# Tuning a minibinder against ChaB

The starting design is a helical, 82-residue minibinder that lays its first helix across the cation transport regulator ChaB from Gammaproteobacteria.

Starting design: MLSEEEKERYIDRLIIIYAPALVEYGEDLSDEQKERLEEELNKVVNEYKEAVKGGDESFKNDKVFEELFKDLKKAYEKVINQ

Target: MPYQDTNDLPDNVKHVLPEHAQAIYKEAFNSAWQQYRDPDDRRGDDSREETAHKVAWAAVKQSYRKGDDERWHKK

The two are predicted to dock like this:
Amino acid sequence: MPYQDTNDLPDNVKHVLPEHAQAIYKEAFNSAWQQYRDPDDRRGDDSREETAHKVAWAAVKQSYRKGDDERWHKK
Amino acid sequence: MLSEEEKERYIDRLIIIYAPALVEYGEDLSDEQKERLEEELNKVVNEYKEAVKGGDESFKNDKVFEELFKDLKKAYEKVINQ
Repeated sequence: MPYQDTNDLPDNVKHVLPEHAQAIYKEAFNSAWQQYRDPDDRRGDDSREETAHKVAWAAVKQSYRKGDDERWHKK
Repeated sequence: MLSEEEKERYIDRLIIIYAPALVEYGEDLSDEQKERLEEELNKVVNEYKEAVKGGDESFKNDKVFEELFKDLKKAYEKVINQ
């Protein structure tokens, strides 16, 4: 399901990502959710939701990295 | 000239377009091919990121993002054809 607000993101995402990273996560998730509506557009065995979460994390990782405190910080 | 807020927004958009390629193009590839794919995709997106940072106003037009998508697909094809 697409997320309308960063507040709607899963707790495990909100607890570790700073506000801007949460915005990136949400936008990447929603974009991938729309892009991979059709199972034929997905390459692996992942569901639509799993694919969208993977894309969202990949997007966050481009600008942020996980620190020793288990929280993500801008690169 | 782009404002700092515009630059950040366009950088975010580049990343959002690029991230699906990292996830989906890499399916069924060997570890070596995945590394090469990441390198080739990073080369493409980094050129666009540097243009945004330099204030290139072409990013105000959606056509530049269509060009990015085509360049990413070309990079993927390069990896799988070697």

Every structure and binding outcome here is computed, not measured. Residues belong to the binder unless marked as ChaB's.

Along the first helix, Glu8 and Asp12 meet ChaB His20. Ile15, Ile16, Ala19, Pro20 and Val23 form a nonpolar stripe over ChaB's helices, with Tyr18 beside ChaB Gln62. Glu24 and Glu27 reach a ChaB loop at Arg43. Each round changes the incumbent, the best design so far.

## V23S

Q: Is V23S good or bad for predicted binding?

A: Very bad. Val23 rests against ChaB Lys54 and Val55, and with serine the binder cannot be placed reliably. A small polar side chain probably covers that patch poorly.

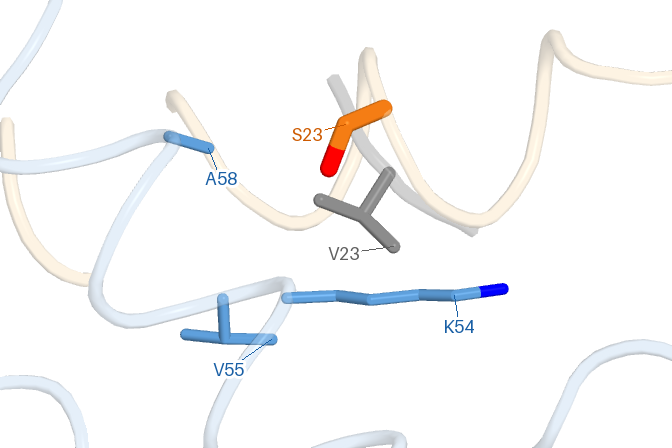
V23S beside ChaB Lys54, Val55 and Ala58, with the old side chain gray, the new one orange and target residues blue. Only one of the repeated predictions is pictured each time, with dashes for its possible hydrogen bonds; a bond that most other predictions lack is treated as absent in the text.

## A19Q and V23M

Q: After A19Q and V23M, does predicted binding go down?

A: Yes, sharply. Ala19 lies against ChaB Ala58 and Ala59, next to Val23's patch, and the variant has no dependable placement. Longer side chains may crowd the interface, though neither change can be blamed alone.

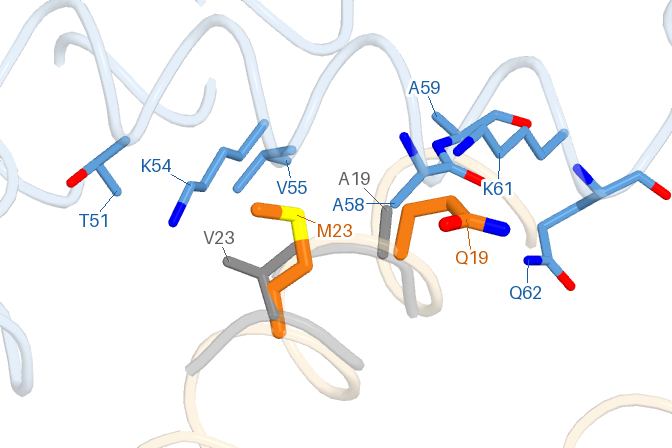
A19Q and V23M overlaid on the earlier pose, near ChaB Lys54, Val55, Ala58 and Ala59.

## A19Y

Q: Is the A19Y variant predicted to bind more strongly than the incumbent, or more weakly?

A: Far more weakly, and its position becomes uncertain. Ala19's methyl group faces two ChaB alanines, where the helices probably approach too closely to admit a ring.

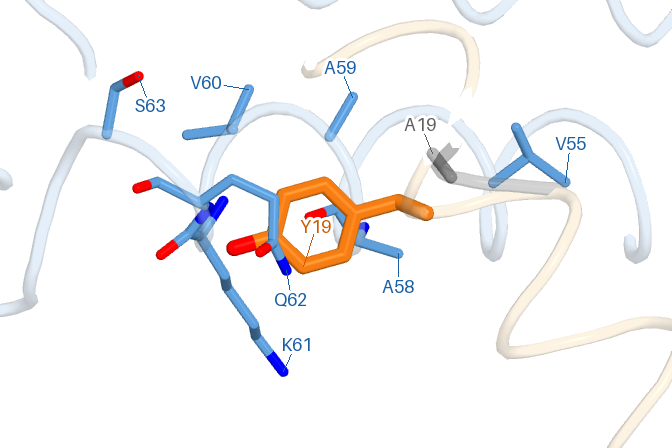
A19Y overlaid on the earlier pose, near ChaB Val55, Ala58, Ala59 and Gln62.

## E27D

Q: Is E27D an upgrade for predicted binding?

A: No, it's a sideways move, so Glu27 stays. This loop residue leans on ChaB Arg43, near the like-charged ChaB Asp46, while the shorter aspartate only grazes the arginine. Glu24 loses a hydrogen bond to ChaB's loop and Tyr18 gains one to ChaB Gln62, perhaps evening things out.

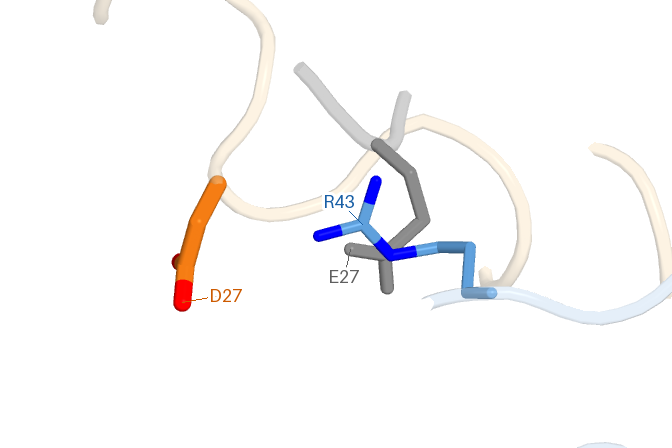
E27D beside ChaB Arg43, with the earlier binder overlaid on the new pose.

## Y25D

Q: Good or bad for modelled binding: Y25D?

A: Very bad. Tyr25 only brushes ChaB Arg43, yet aspartate leaves no trustworthy arrangement of the pair. So slight a contact does not explain the loss.

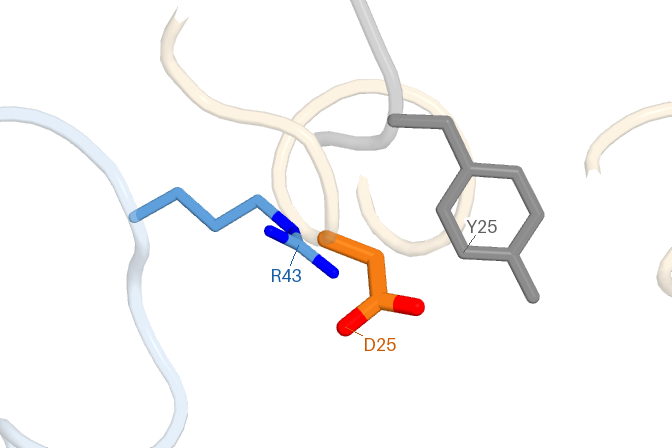
Y25D overlaid on the earlier pose, beside ChaB Arg43.

## E8Y

Q: Does predicted binding fall after E8Y?

A: Yes, steeply. Glu8 sits against ChaB His20, and with tyrosine the docking becomes doubtful. A flexible acid may suit that histidine better than a bulky ring does.

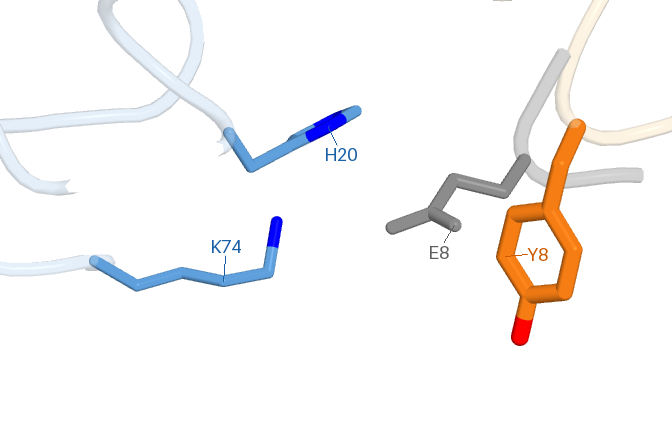
E8Y beside ChaB His20 and Lys74.

## Y76R

Q: Does Y76R make a stronger or a weaker predicted binder?

A: Neither; it is about equivalent, and Tyr76 stays. This third-helix residue skims ChaB Arg43, and arginine puts like charges close together. Glu27 loses contact with ChaB Arg43 while Tyr25 gains it, suggesting that this edge can adjust.

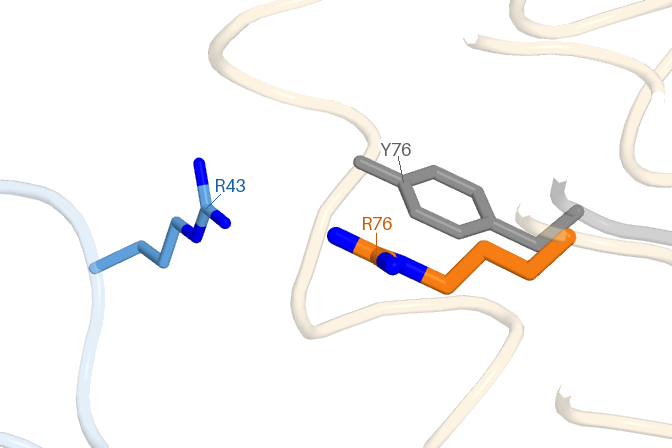
Y76R beside ChaB Arg43.

## V23I

Q: Is V23I a predicted upgrade over the incumbent?

A: No, it's a large downgrade. The binder docks differently, and residue 23 leaves ChaB Lys54 and Val55 for ChaB His20, Ala23, Ile24 and Glu27. Since isoleucine adds just one carbon and serine also fares badly, the original site seems sensitive to both size and polarity.

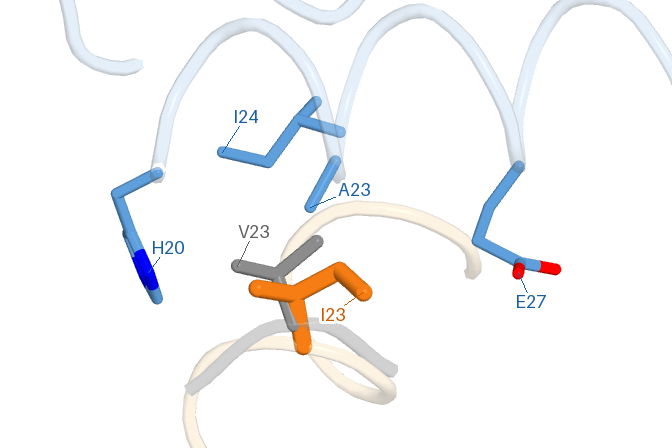
V23I near ChaB His20, Ala23, Ile24 and Glu27, with the earlier binder overlaid on the new pose.

## Y25F

Q: Is Y25F good or bad for computed binding?

A: Bad, though milder than Y25D. Without its hydroxyl, residue 25 loses its faint touch on ChaB Arg43. Glu24 trades its hydrogen bond to that arginine's backbone for bonds to ChaB Gln35 and Tyr36. Both ring and hydroxyl may matter, but the contacts leave the reason unclear.

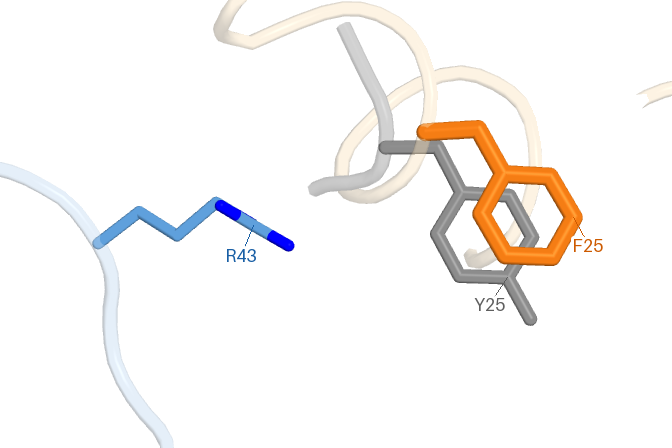
Y25F beside ChaB Arg43.

## I16R

Q: After I16R, is binding expected to drop?

A: Yes, a long way. Ile16 nestles against ChaB Glu27 and Ala28, and the arginine variant finds no convincing position. Despite the nearby acid, this spot probably needs a compact nonpolar group.

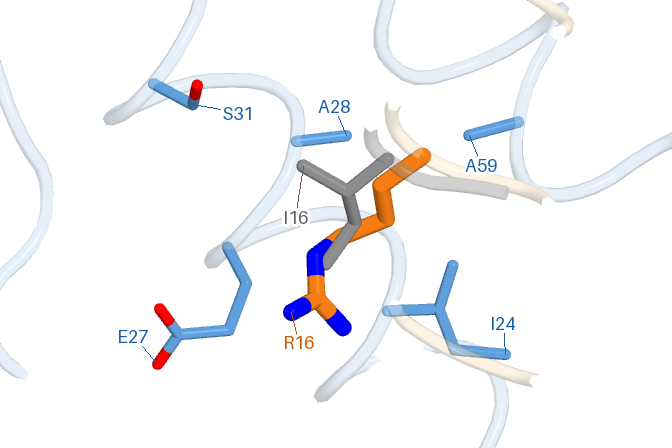
I16R overlaid on the earlier pose, near ChaB Ile24, Glu27, Ala28 and Ser31.

## Y18H

Q: Is the Y18H variant modelled as a stronger binder or a weaker one?

A: Stronger, and it becomes the incumbent. Tyr18 simply rests on ChaB Gln62, while histidine keeps that contact and adds a hydrogen bond. Ile15 also gains a backbone hydrogen bond with that glutamine, and Ala19 reaches ChaB Val55. The smaller polar ring may let the helix settle closer.

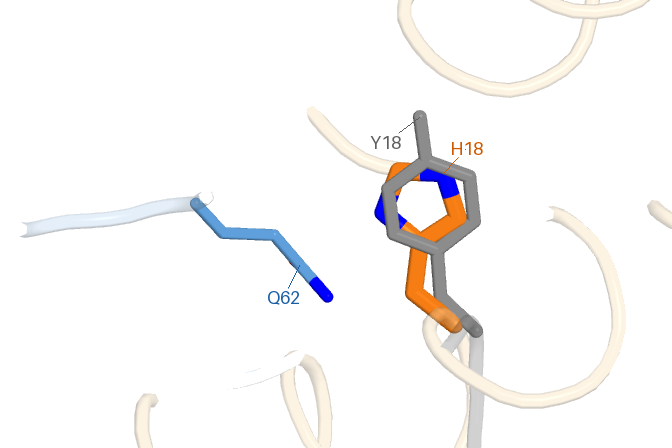
Y18H beside ChaB Gln62.

## H18Y and E24D

Q: Are H18Y and E24D together an upgrade for predicted binding?

A: Yes, a large one, and both carry forward. The restored Tyr18 gives up the hydrogen bond and hardly meets ChaB Gln62. Where Glu24 hydrogen-bonds to ChaB Tyr36, Asp24 lies against ChaB Tyr36, Arg42 and Arg43, forming a salt bridge with Arg43 and a hydrogen bond to its backbone.

This incumbent differs from the start only by E24D, which isolates that change's benefit. The shorter acid probably holds its charge at a better distance from the loop.

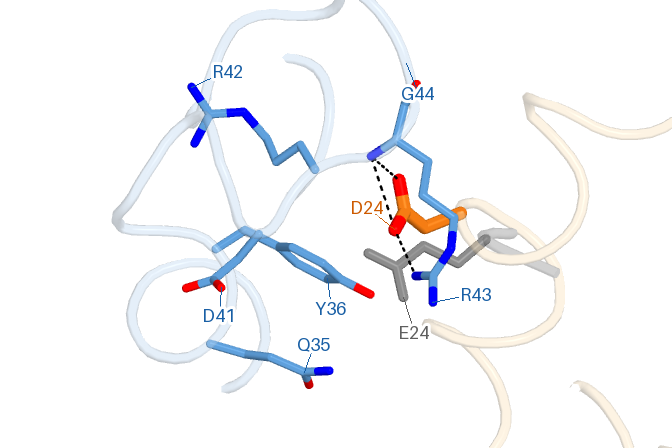
E24D among ChaB Gln35, Tyr36, Arg42 and Arg43.

## D12L

Q: Good or bad for predicted binding: D12L?

A: Good, and it joins the incumbent. Asp12 hydrogen-bonds to ChaB His20 and touches ChaB Ile24. Leucine gives up the bond and lies across ChaB Ile24 and Glu27, probably gaining more by lengthening the nonpolar stripe.

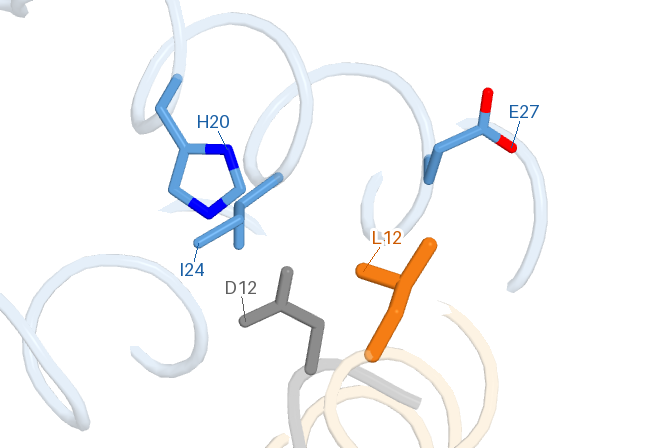
D12L beside ChaB His20, Ile24 and Glu27.

## D24H

Q: Does modelled binding go down after D24H?

A: Yes, greatly. Asp24 makes hydrogen bonds with ChaB Tyr36 and Arg43, whereas histidine scarcely reaches the arginine. With glutamate also trailing aspartate, the site appears to favor both negative charge and short reach.

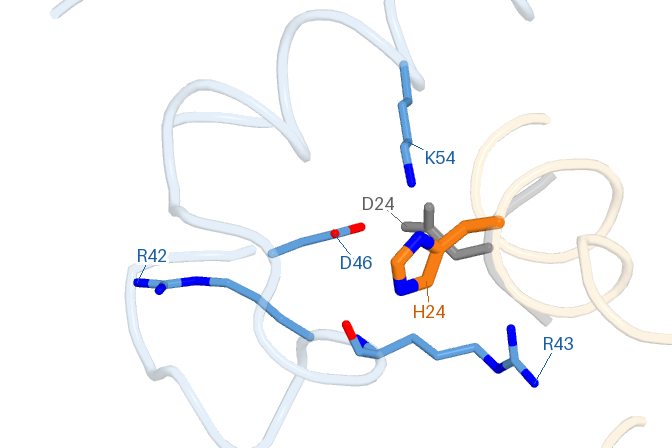
D24H near ChaB Arg42, Arg43, Asp46 and Lys54, with the earlier binder overlaid on the new pose.

## D28T

Q: Is the D28T variant expected to bind more strongly or more weakly?

A: Much more weakly. Asp28, in the loop after the first helix, forms a salt bridge with ChaB Arg43. Neutral threonine keeps no lasting contact with the target, and Asp24 stops resting against that arginine. The two acids may hold it in place together.

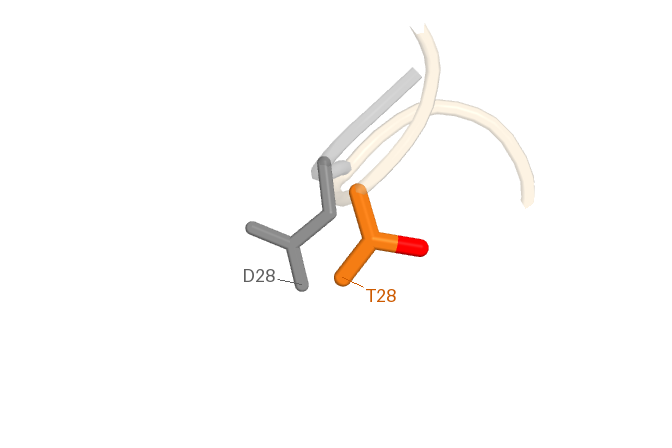
D28T, with the earlier binder overlaid on the new pose.

## I15N and E27D

Q: Are I15N and E27D a predicted upgrade?

A: No, a severe downgrade, with no reliable placement. In the incumbent, Ile15 sits among ChaB Ile24, Ala59 and Gln62, and Glu27 leans on ChaB Arg43. E27D alone makes little difference to the starting design, so a polar asparagine in the nonpolar stripe is the likelier cause, though I15N is untested alone.

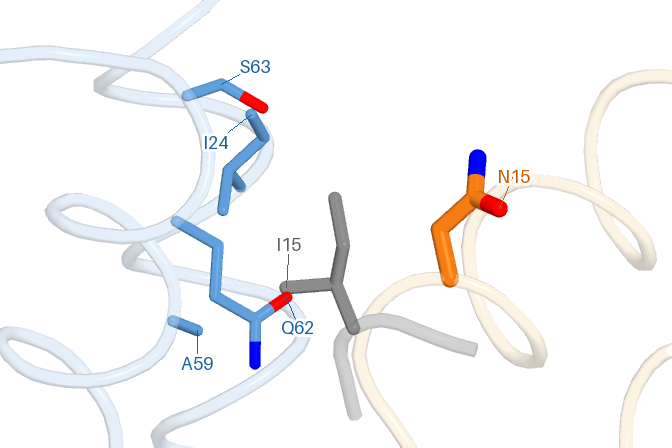
I15N among ChaB Ile24, Ala59, Gln62 and Ser63.

## What ChaB wants from a binder

The best design carries D12L and E24D and is predicted to bind far better than the start, with a confidently modelled interface.

Final design: MLSEEEKERYILRLIIIYAPALVDYGEDLSDEQKERLEEELNKVVNEYKEAVKGGDESFKNDKVFEELFKDLKKAYEKVINQ

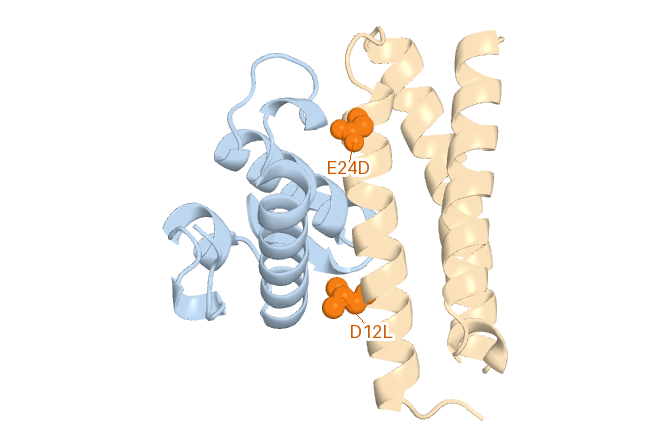
The final complex, with ChaB pale blue, the binder pale orange and the side chains that differ from the start as orange spheres.

The predictions favor a closely fitted nonpolar stripe on the first helix. Leu12, Ile15 and Ile16 cover the surface around ChaB Ile24, Ala28 and Ala59, while a small Ala19, Pro20 and a snug Val23 surround ChaB Val55.

They also favor short acids at positions 24 and 28, facing ChaB Arg43, and tyrosine at 25. ChaB Gln62 takes polar partners: Asn42, Asn46 and Lys49 on the second helix all hydrogen-bond to it. Histidine at 18 helps alongside Glu24 but is untested with Asp24. Positions 27 and 76 tolerate the single changes tried.

The predictions argue against polar or charged residues in the stripe, added bulk at 19 or 23, tyrosine at 8, and removing the charge from 24 or 28.